Mutational series of a nanobody against a Rhodobacterales fibronectin-binding protein

The surface covered by the nanobody on its target, a fibronectin-binding protein from Rhodobacterales, consisted of β-strands rich in tyrosine and tryptophan, together with neighbouring loops bearing polar and charged residues. All structures and effects on binding described here were computed, and none was measured in the laboratory.

Target sequence: MIPRLAFATLIATTPAFADISGSYDAQGRNPDGSGYSGTVQIVEANGMVSVDWRVGSQNYSGKGPVNGDVVTVDWGQRDPVVYVIMPDGELHGTWADGAGLEKLTPR

Starting nanobody sequence: QLQLVESGGGLVQAGGSMRLSCAASGSISFPYNGWHRQAPGKQRELVAAITSGGTDYDDSVKGRFTISRDNTKNTVYLQMNSLKVEDTAVYYCARSFNMFPDGDLYWGQGTQVTVSS

Predicted complex (target, then binder):
């Protein structure tokens, strides 16, 4: 019969596998249709992310939860940035209620 | 239809304070918000900008001016303290719904700030 001790050890070490922490190249589309590029730093811990954008000389920052493959980032605007985590590690997202688009590619 | 309404300008003694406001009509969100100024015979220059990532100031106003934003009023502010005669200019708010404002800024009409010695 299996001892109770082995069961307790396994419970303590089951982290989420979709750790998206890292640096990304960003390519995006503004609501007016113009393009932009930049870099993004993501820190994920305990089902939450902190996201820092650098787009040209501008910086933006936001935080939010990861639920499955969906990341919802409050960045101080009415509408969040919403990413889907793709199988290849890219993040594909929208902002400004779908008027903005962004793709993050791991560096 | 979008209107940026600037207020708070006028005449002030050197060493005094003044607060500028820029309210946007409607509920449009602006990731980028800034204040620029243009002194007589000079080019328009950035004074301060604010995004969710922080603030940026021209070196000539650091420690004296503070940009802030109230998203519930869709208003950006410029608190100007320890004013100097060289701060005399027309001040313009400039706001964008784009992440990278590559020249597609929405501008206010401008408000005169005059600092007398």

Residues were numbered sequentially along each chain, without an antibody numbering scheme. Each design was made from the best sequence so far, termed the template, and compared with it. The starting nanobody was the first template.

Predicted binding by the S27A/G53L variant trailed far behind that of the template. In the template, binder S27 in CDR1 hydrogen-bonded to target R78, and binder G53 in CDR2 paired backbone to backbone with target N59. The variant could not be placed reliably. Loss of the serine hydroxyl or crowding at the paired backbones may have been responsible.

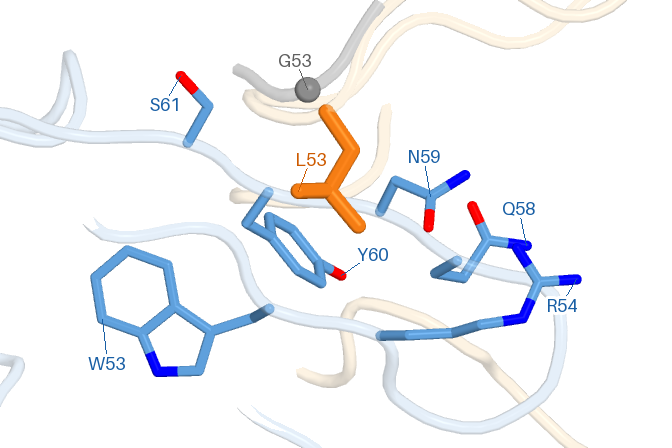
G53L laid onto the template pose near target Q58, N59 and Y60, with the old side chain gray, the new one orange and target residues blue. Only one of the repeated predictions is pictured each time, with dashes for its possible hydrogen bonds; the text counts only contacts that most of the models share.

The Y32P variant was predicted to lose much of its affinity. Binder Y32 in CDR1 had rested against target Q58, and no dependable complex was obtained after the mutation. Proline removes both the aromatic ring and the backbone NH, so it may have cost that contact and distorted the loop.

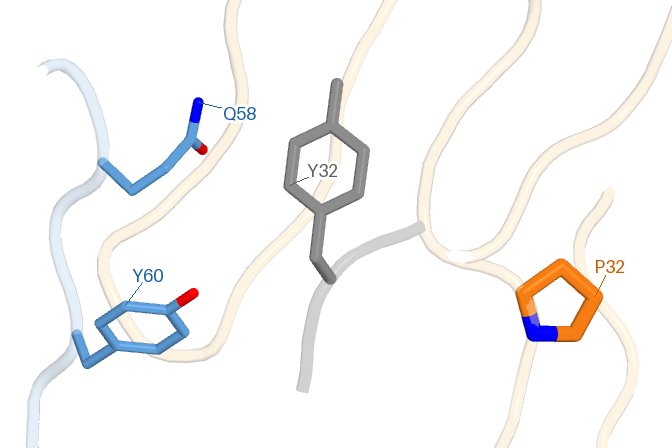
Y32P laid onto the template pose beside target Q58 and Y60.

When introduced into the template, I28L/G53L severely impaired modelled binding. Binder I28 in CDR1 had only grazed target R78, and the variant's position was uncertain. The recurrence of G53L, now with a conservative partner, suggested that leucine disturbed the backbone pairing with target N59, although it was not tested alone.

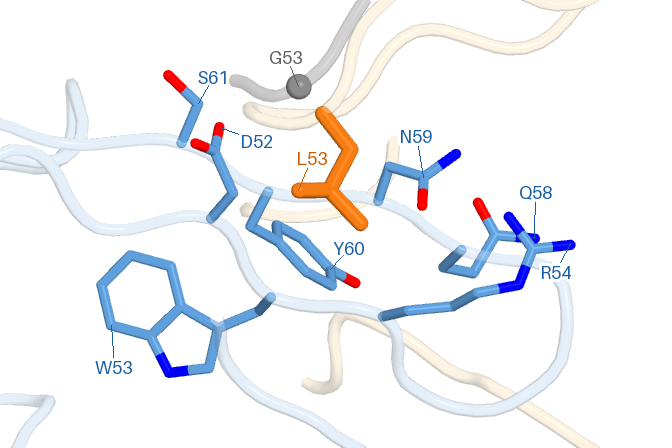
G53L laid onto the template pose near target W53, R54 and N59.

Variant N98H was predicted to be roughly affinity-preserving and was not carried forward. Like asparagine, histidine at this CDR3 position lay against target N30 and hydrogen-bonded to target D32, consistent with both being able to donate a hydrogen bond. Elsewhere, binder S29 gained a hydrogen bond to target Q77, binder S27 lost its bonding to target R78, and binder P31 exchanged contact with target Q77 for W95.

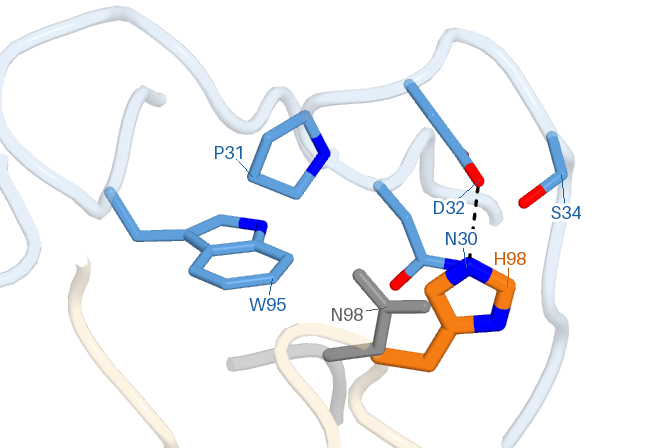
N98H with target N30, D32 and W95.

Should F30N/G53F be adopted, the target would be expected to be held far more weakly. Binder F30 in CDR1 had made only marginal contact with target Q77, and the variant had no credible binding mode. A different bulky replacement of binder G53 again pointed to a need for glycine's small size or flexibility, though F30N may have contributed.

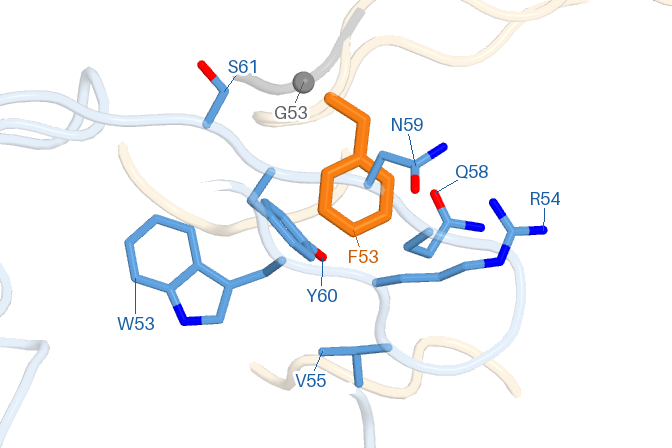
G53F laid onto the template pose near target Q58, N59 and Y60.

The binder with N98W/D104G was predicted to bind far less avidly than the template. In CDR3, N98 had hydrogen-bonded to target D32, while D104 had placed a like charge near that same residue. No reliable complex emerged. Tryptophan may have been too large for a site that accepted histidine, but this design did not separate the mutations.

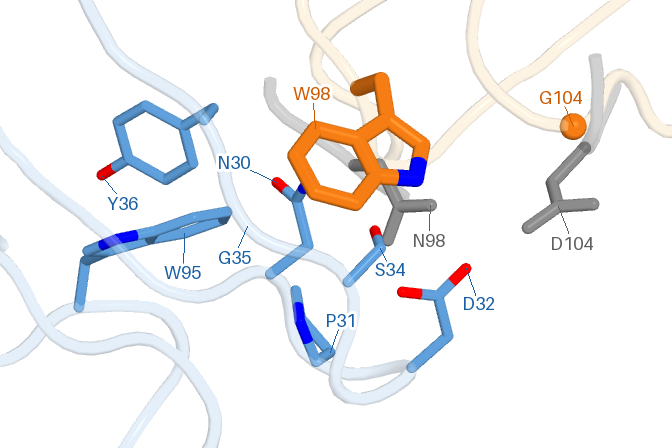
N98W/D104G laid onto the template pose near target N30, D32 and S34.

Computed binding by the F97V/M99I variant resembled that of the template, which was retained. In CDR3, V97 kept contact with target P31 but no longer reached target D32. Binder I99, like methionine, sat among target Y36, V55, Y60, W75 and W95, with backbone hydrogen bonds to target N30 and Y60. Another hydrophobic side chain apparently sufficed for this aromatic pocket in this background.

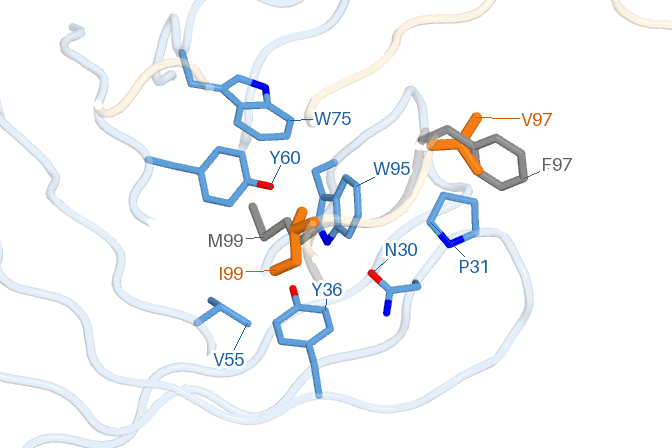
F97V/M99I with target P31, Y36, Y60, W75 and W95.

The P31L/D104G variant was predicted to gain affinity and became the template. Binder L31 in CDR1 kept proline's contacts with target W75 and Q77 and touched W95 in place of Y60, while G104 removed the negative charge near target D32. Binder S29 gained a hydrogen bond to target Q77, and the binder S27 side chain lost its bond to target R78. Either altered packing or relief of repulsion could explain the gain. The result also made N98W the likelier cause of the loss predicted for N98W/D104G.

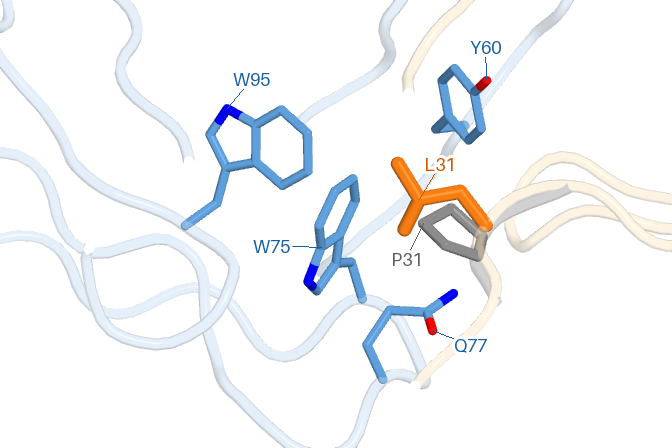
P31L with target Y60, W75, Q77 and W95.

When introduced into this template, S52R/F100L greatly impaired predicted binding. Binder S52 in CDR2 had hydrogen-bonded to the backbone of target S61, and binder F100 in CDR3 had loosely brushed the surface around target Y36 and V55. The variant could not be positioned with confidence. A long arginine plausibly fitted poorly where serine approached the target backbone, but the role of F100L was unresolved.

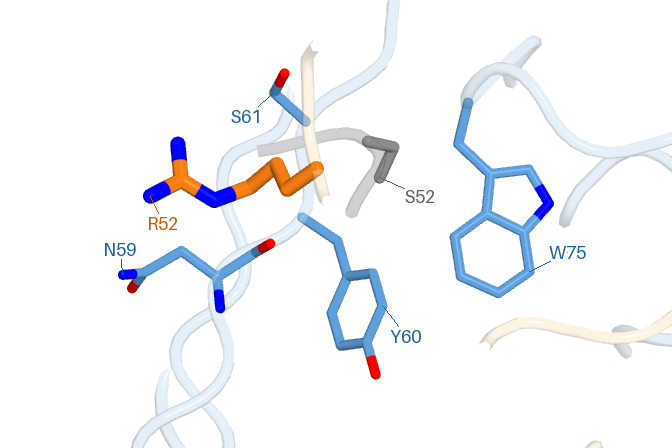
S52R with target N59, Y60, S61 and W75.

Variant F30Y/P101I was classed as affinity-lowering in the predictions. Binder F30 had made a backbone hydrogen bond to target Q77 in this template, whereas Y30 only skimmed that residue. In CDR3, I101 lay against target Q58, whereas proline had lightly touched target V55. The new contact may not have offset the lost bond or the loss of proline's rigidity.

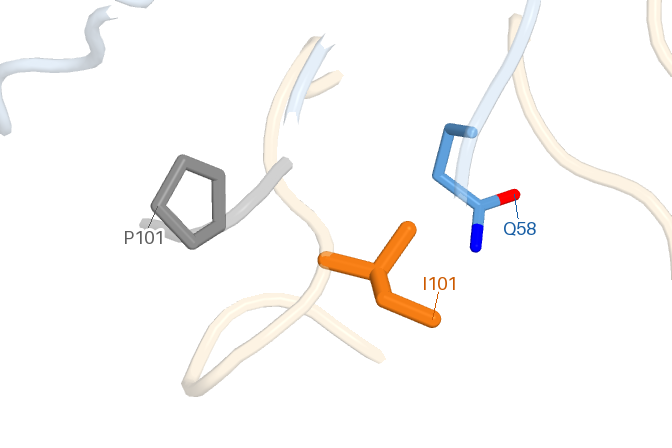
P101I beside target Q58, with the old binder laid onto the new pose.

With F100N adopted, the target was predicted to be held more tightly, and this design became the template. In place of phenylalanine's glancing contacts, binder N100 hydrogen-bonded to target N30 and settled against target Y36. A small amide with a defined polar partner appeared to suit the pocket's rim better than a loosely seated ring.

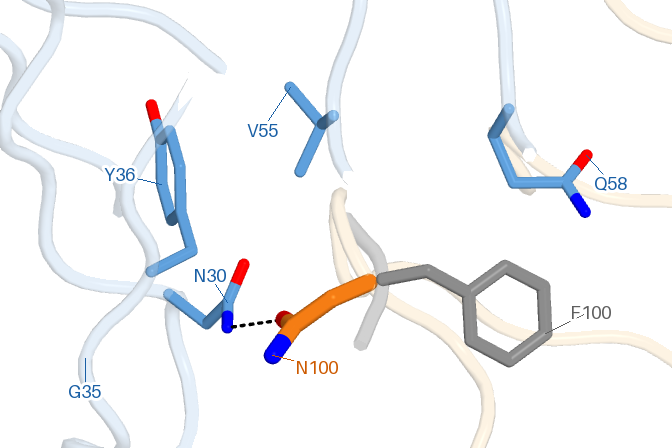
F100N with target N30, Y36 and V55.

The binder with S52R alone was expected to bind far less avidly than the template. Arginine gave up serine's hydrogen bond to the target S61 backbone, bonding instead to the backbone of target N59 and lying along N59 and Y60. Binder T51, S29 and Y32 lost their respective interactions with target N59, Q77 and Q58. New contacts of binder I28 with target P31 and binder N71 with target R78 suggested a shifted interface that did not repay these losses.

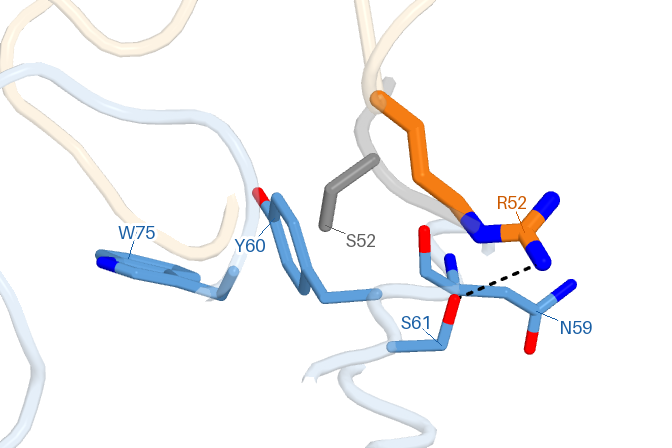
S52R with target N59, Y60, S61 and W75.

Predicted binding by the P101V variant resembled that of the template, and the mutation was not kept. Binder P101 already contacted target Q58 in this background, and valine, a nonpolar residue of similar size, did the same.

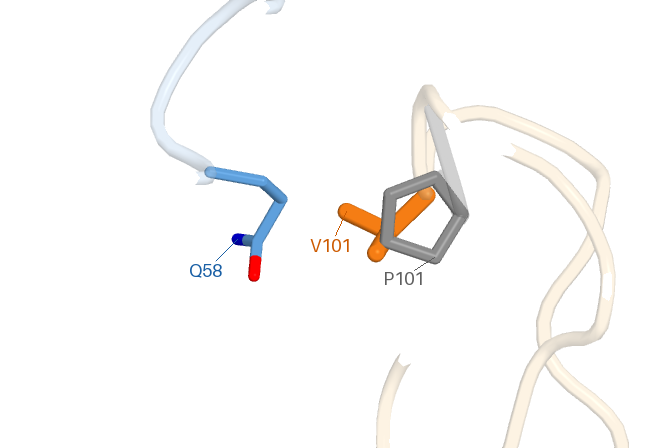
P101V beside target Q58.

The M99I variant was predicted to lose a great deal of affinity. Binder I99 retained the backbone hydrogen bonds and most pocket contacts, but not the contact that methionine now made with target W53. The shorter, branched side chain may have filled the pocket less deeply. Methionine had not reached target W53 in the starting nanobody, which might explain why F97V/M99I was tolerated there, although compensation by F97V was also possible.

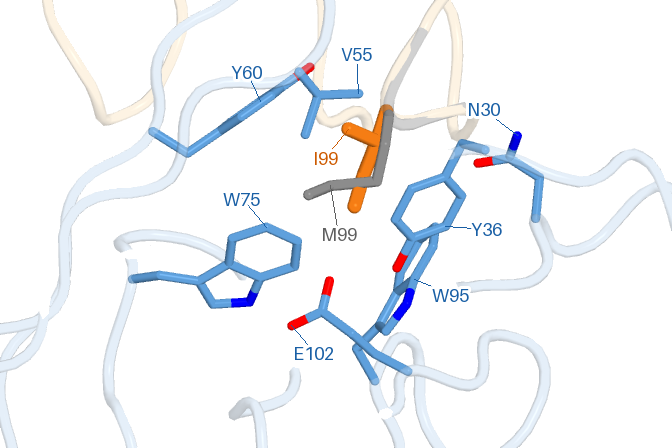
M99I with target Y36, V55, Y60, W75 and W95.

When introduced together, L31D/S52Q sharply impaired computed binding. In this template, binder L31 had nestled against target Y60, W75, Q77 and W95, and binder S52 had bonded to the target S61 backbone. The variant yielded no trustworthy placement. Burying a carboxylate among aromatic rings and lengthening the side chain at binder position 52 were both plausible penalties.

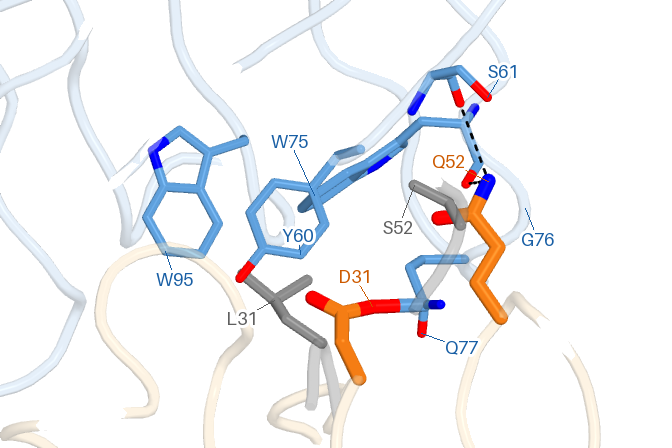
L31D/S52Q with target Y60, S61, W75, Q77 and W95.

Variant N100Y was predicted to be affinity-lowering. Binder Y100 lay against target V55 and G56, abandoning the hydrogen bond to target N30 and the contact with target Y36. It thus resembled the original phenylalanine, supporting the inference that the polar interaction mattered more here than aromatic bulk.

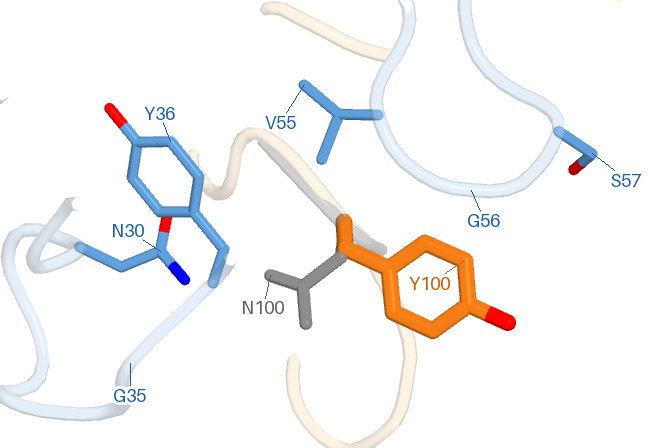
N100Y with target N30, Y36, V55 and G56.

Should M99P be adopted, the modelled hold on the target would be far weaker. Binder M99 had filled the aromatic pocket while its backbone bonded to target N30 and Y60. No well-defined complex was found for the variant. Proline is short, lacks a backbone NH and constrains the loop, so it probably compromised both roles.

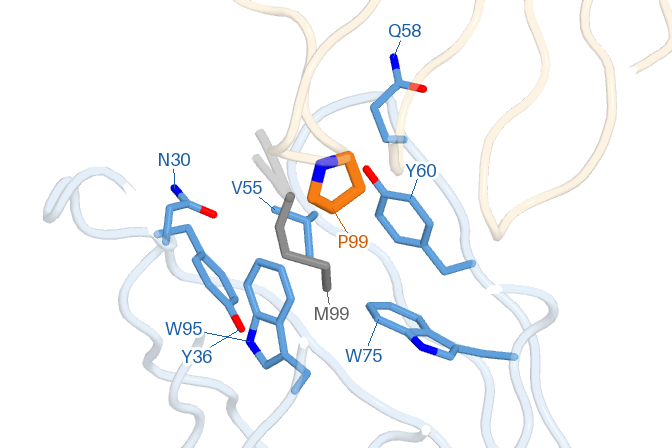
M99P laid onto the template pose among target N30, Y36, Y60, W75 and W95.

The binder with L31P/F97A was predicted to bind more avidly than the template and replaced it. The restored binder P31 contacted target Y60 and W75 but lacked leucine's contacts with Q77 and W95, and binder S29 lost its hydrogen bond to target Q77. Binder A97 only grazed target P31 and W95, whereas phenylalanine had rested on target P31. These diminished contacts did not explain the gain, and neither mutation could be credited alone.

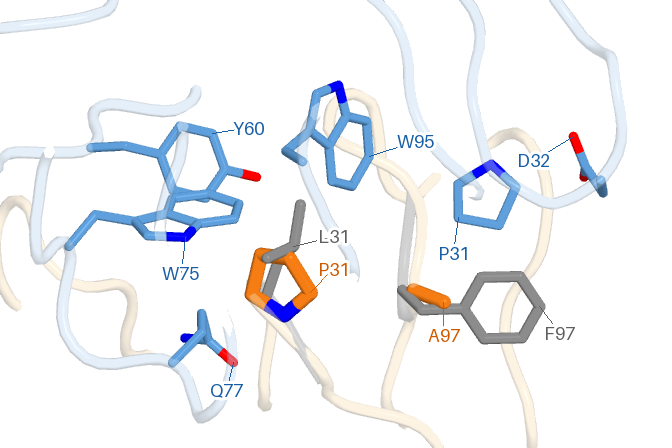
L31P/F97A with target P31, Y60, W75, Q77 and W95.

This design ranked highest overall, with predicted binding far better than that of the starting nanobody. Because binder position 31 had returned to proline, its net mutations were F97A/F100N/D104G, all in CDR3.

Final nanobody sequence: QLQLVESGGGLVQAGGSMRLSCAASGSISFPYNGWHRQAPGKQRELVAAITSGGTDYDDSVKGRFTISRDNTKNTVYLQMNSLKVEDTAVYYCARSANMNPDGGLYWGQGTQVTVSS

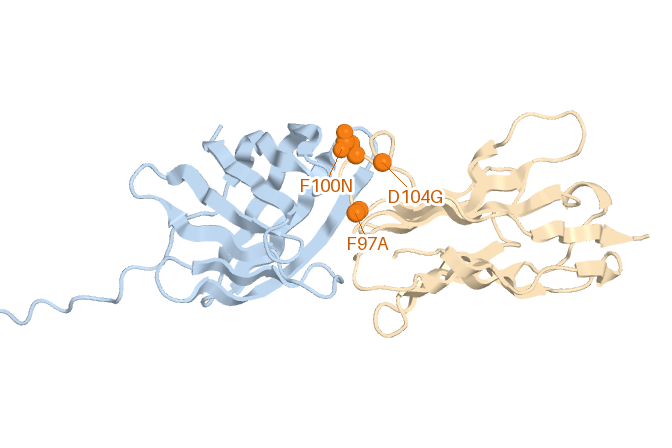
The whole final complex, with the target pale blue, the binder pale orange and side chains that differ from the start shown as orange spheres.

Taken together, the predictions favored an interface centred on a long, flexible hydrophobic residue at binder position 99, where methionine occupied the pocket of target Y36, W53, V55, Y60, W75 and W95. Beside it they favored compact hydrogen-bonding residues: asparagine or histidine at binder position 98 for target D32, and asparagine at 100 for target N30. Proline or valine served at binder position 101 against target Q58. The best design also had a small residue at binder position 97 and no negative charge at 104, although neither change was tested alone.

Outside CDR3, the favored designs kept the small binder residues T51, S52 and G53 bonded to the target backbone at N59, S61 and W75. In the best design, framework N71 bonded to the target G76 backbone, binder S27 to target R78, and binder Y32 lay against target Q58. Nonpolar proline or leucine suited binder position 31, facing the target's aromatic rings. The predictions argued against binder arginine at 52, proline at 32 or 99, aromatic residues at 100, and isoleucine at 99 where methionine reached target W53. On the weaker evidence of paired mutations, they also disfavored bulky residues at binder position 53, tryptophan at 98, aspartate at 31 and glutamine at 52.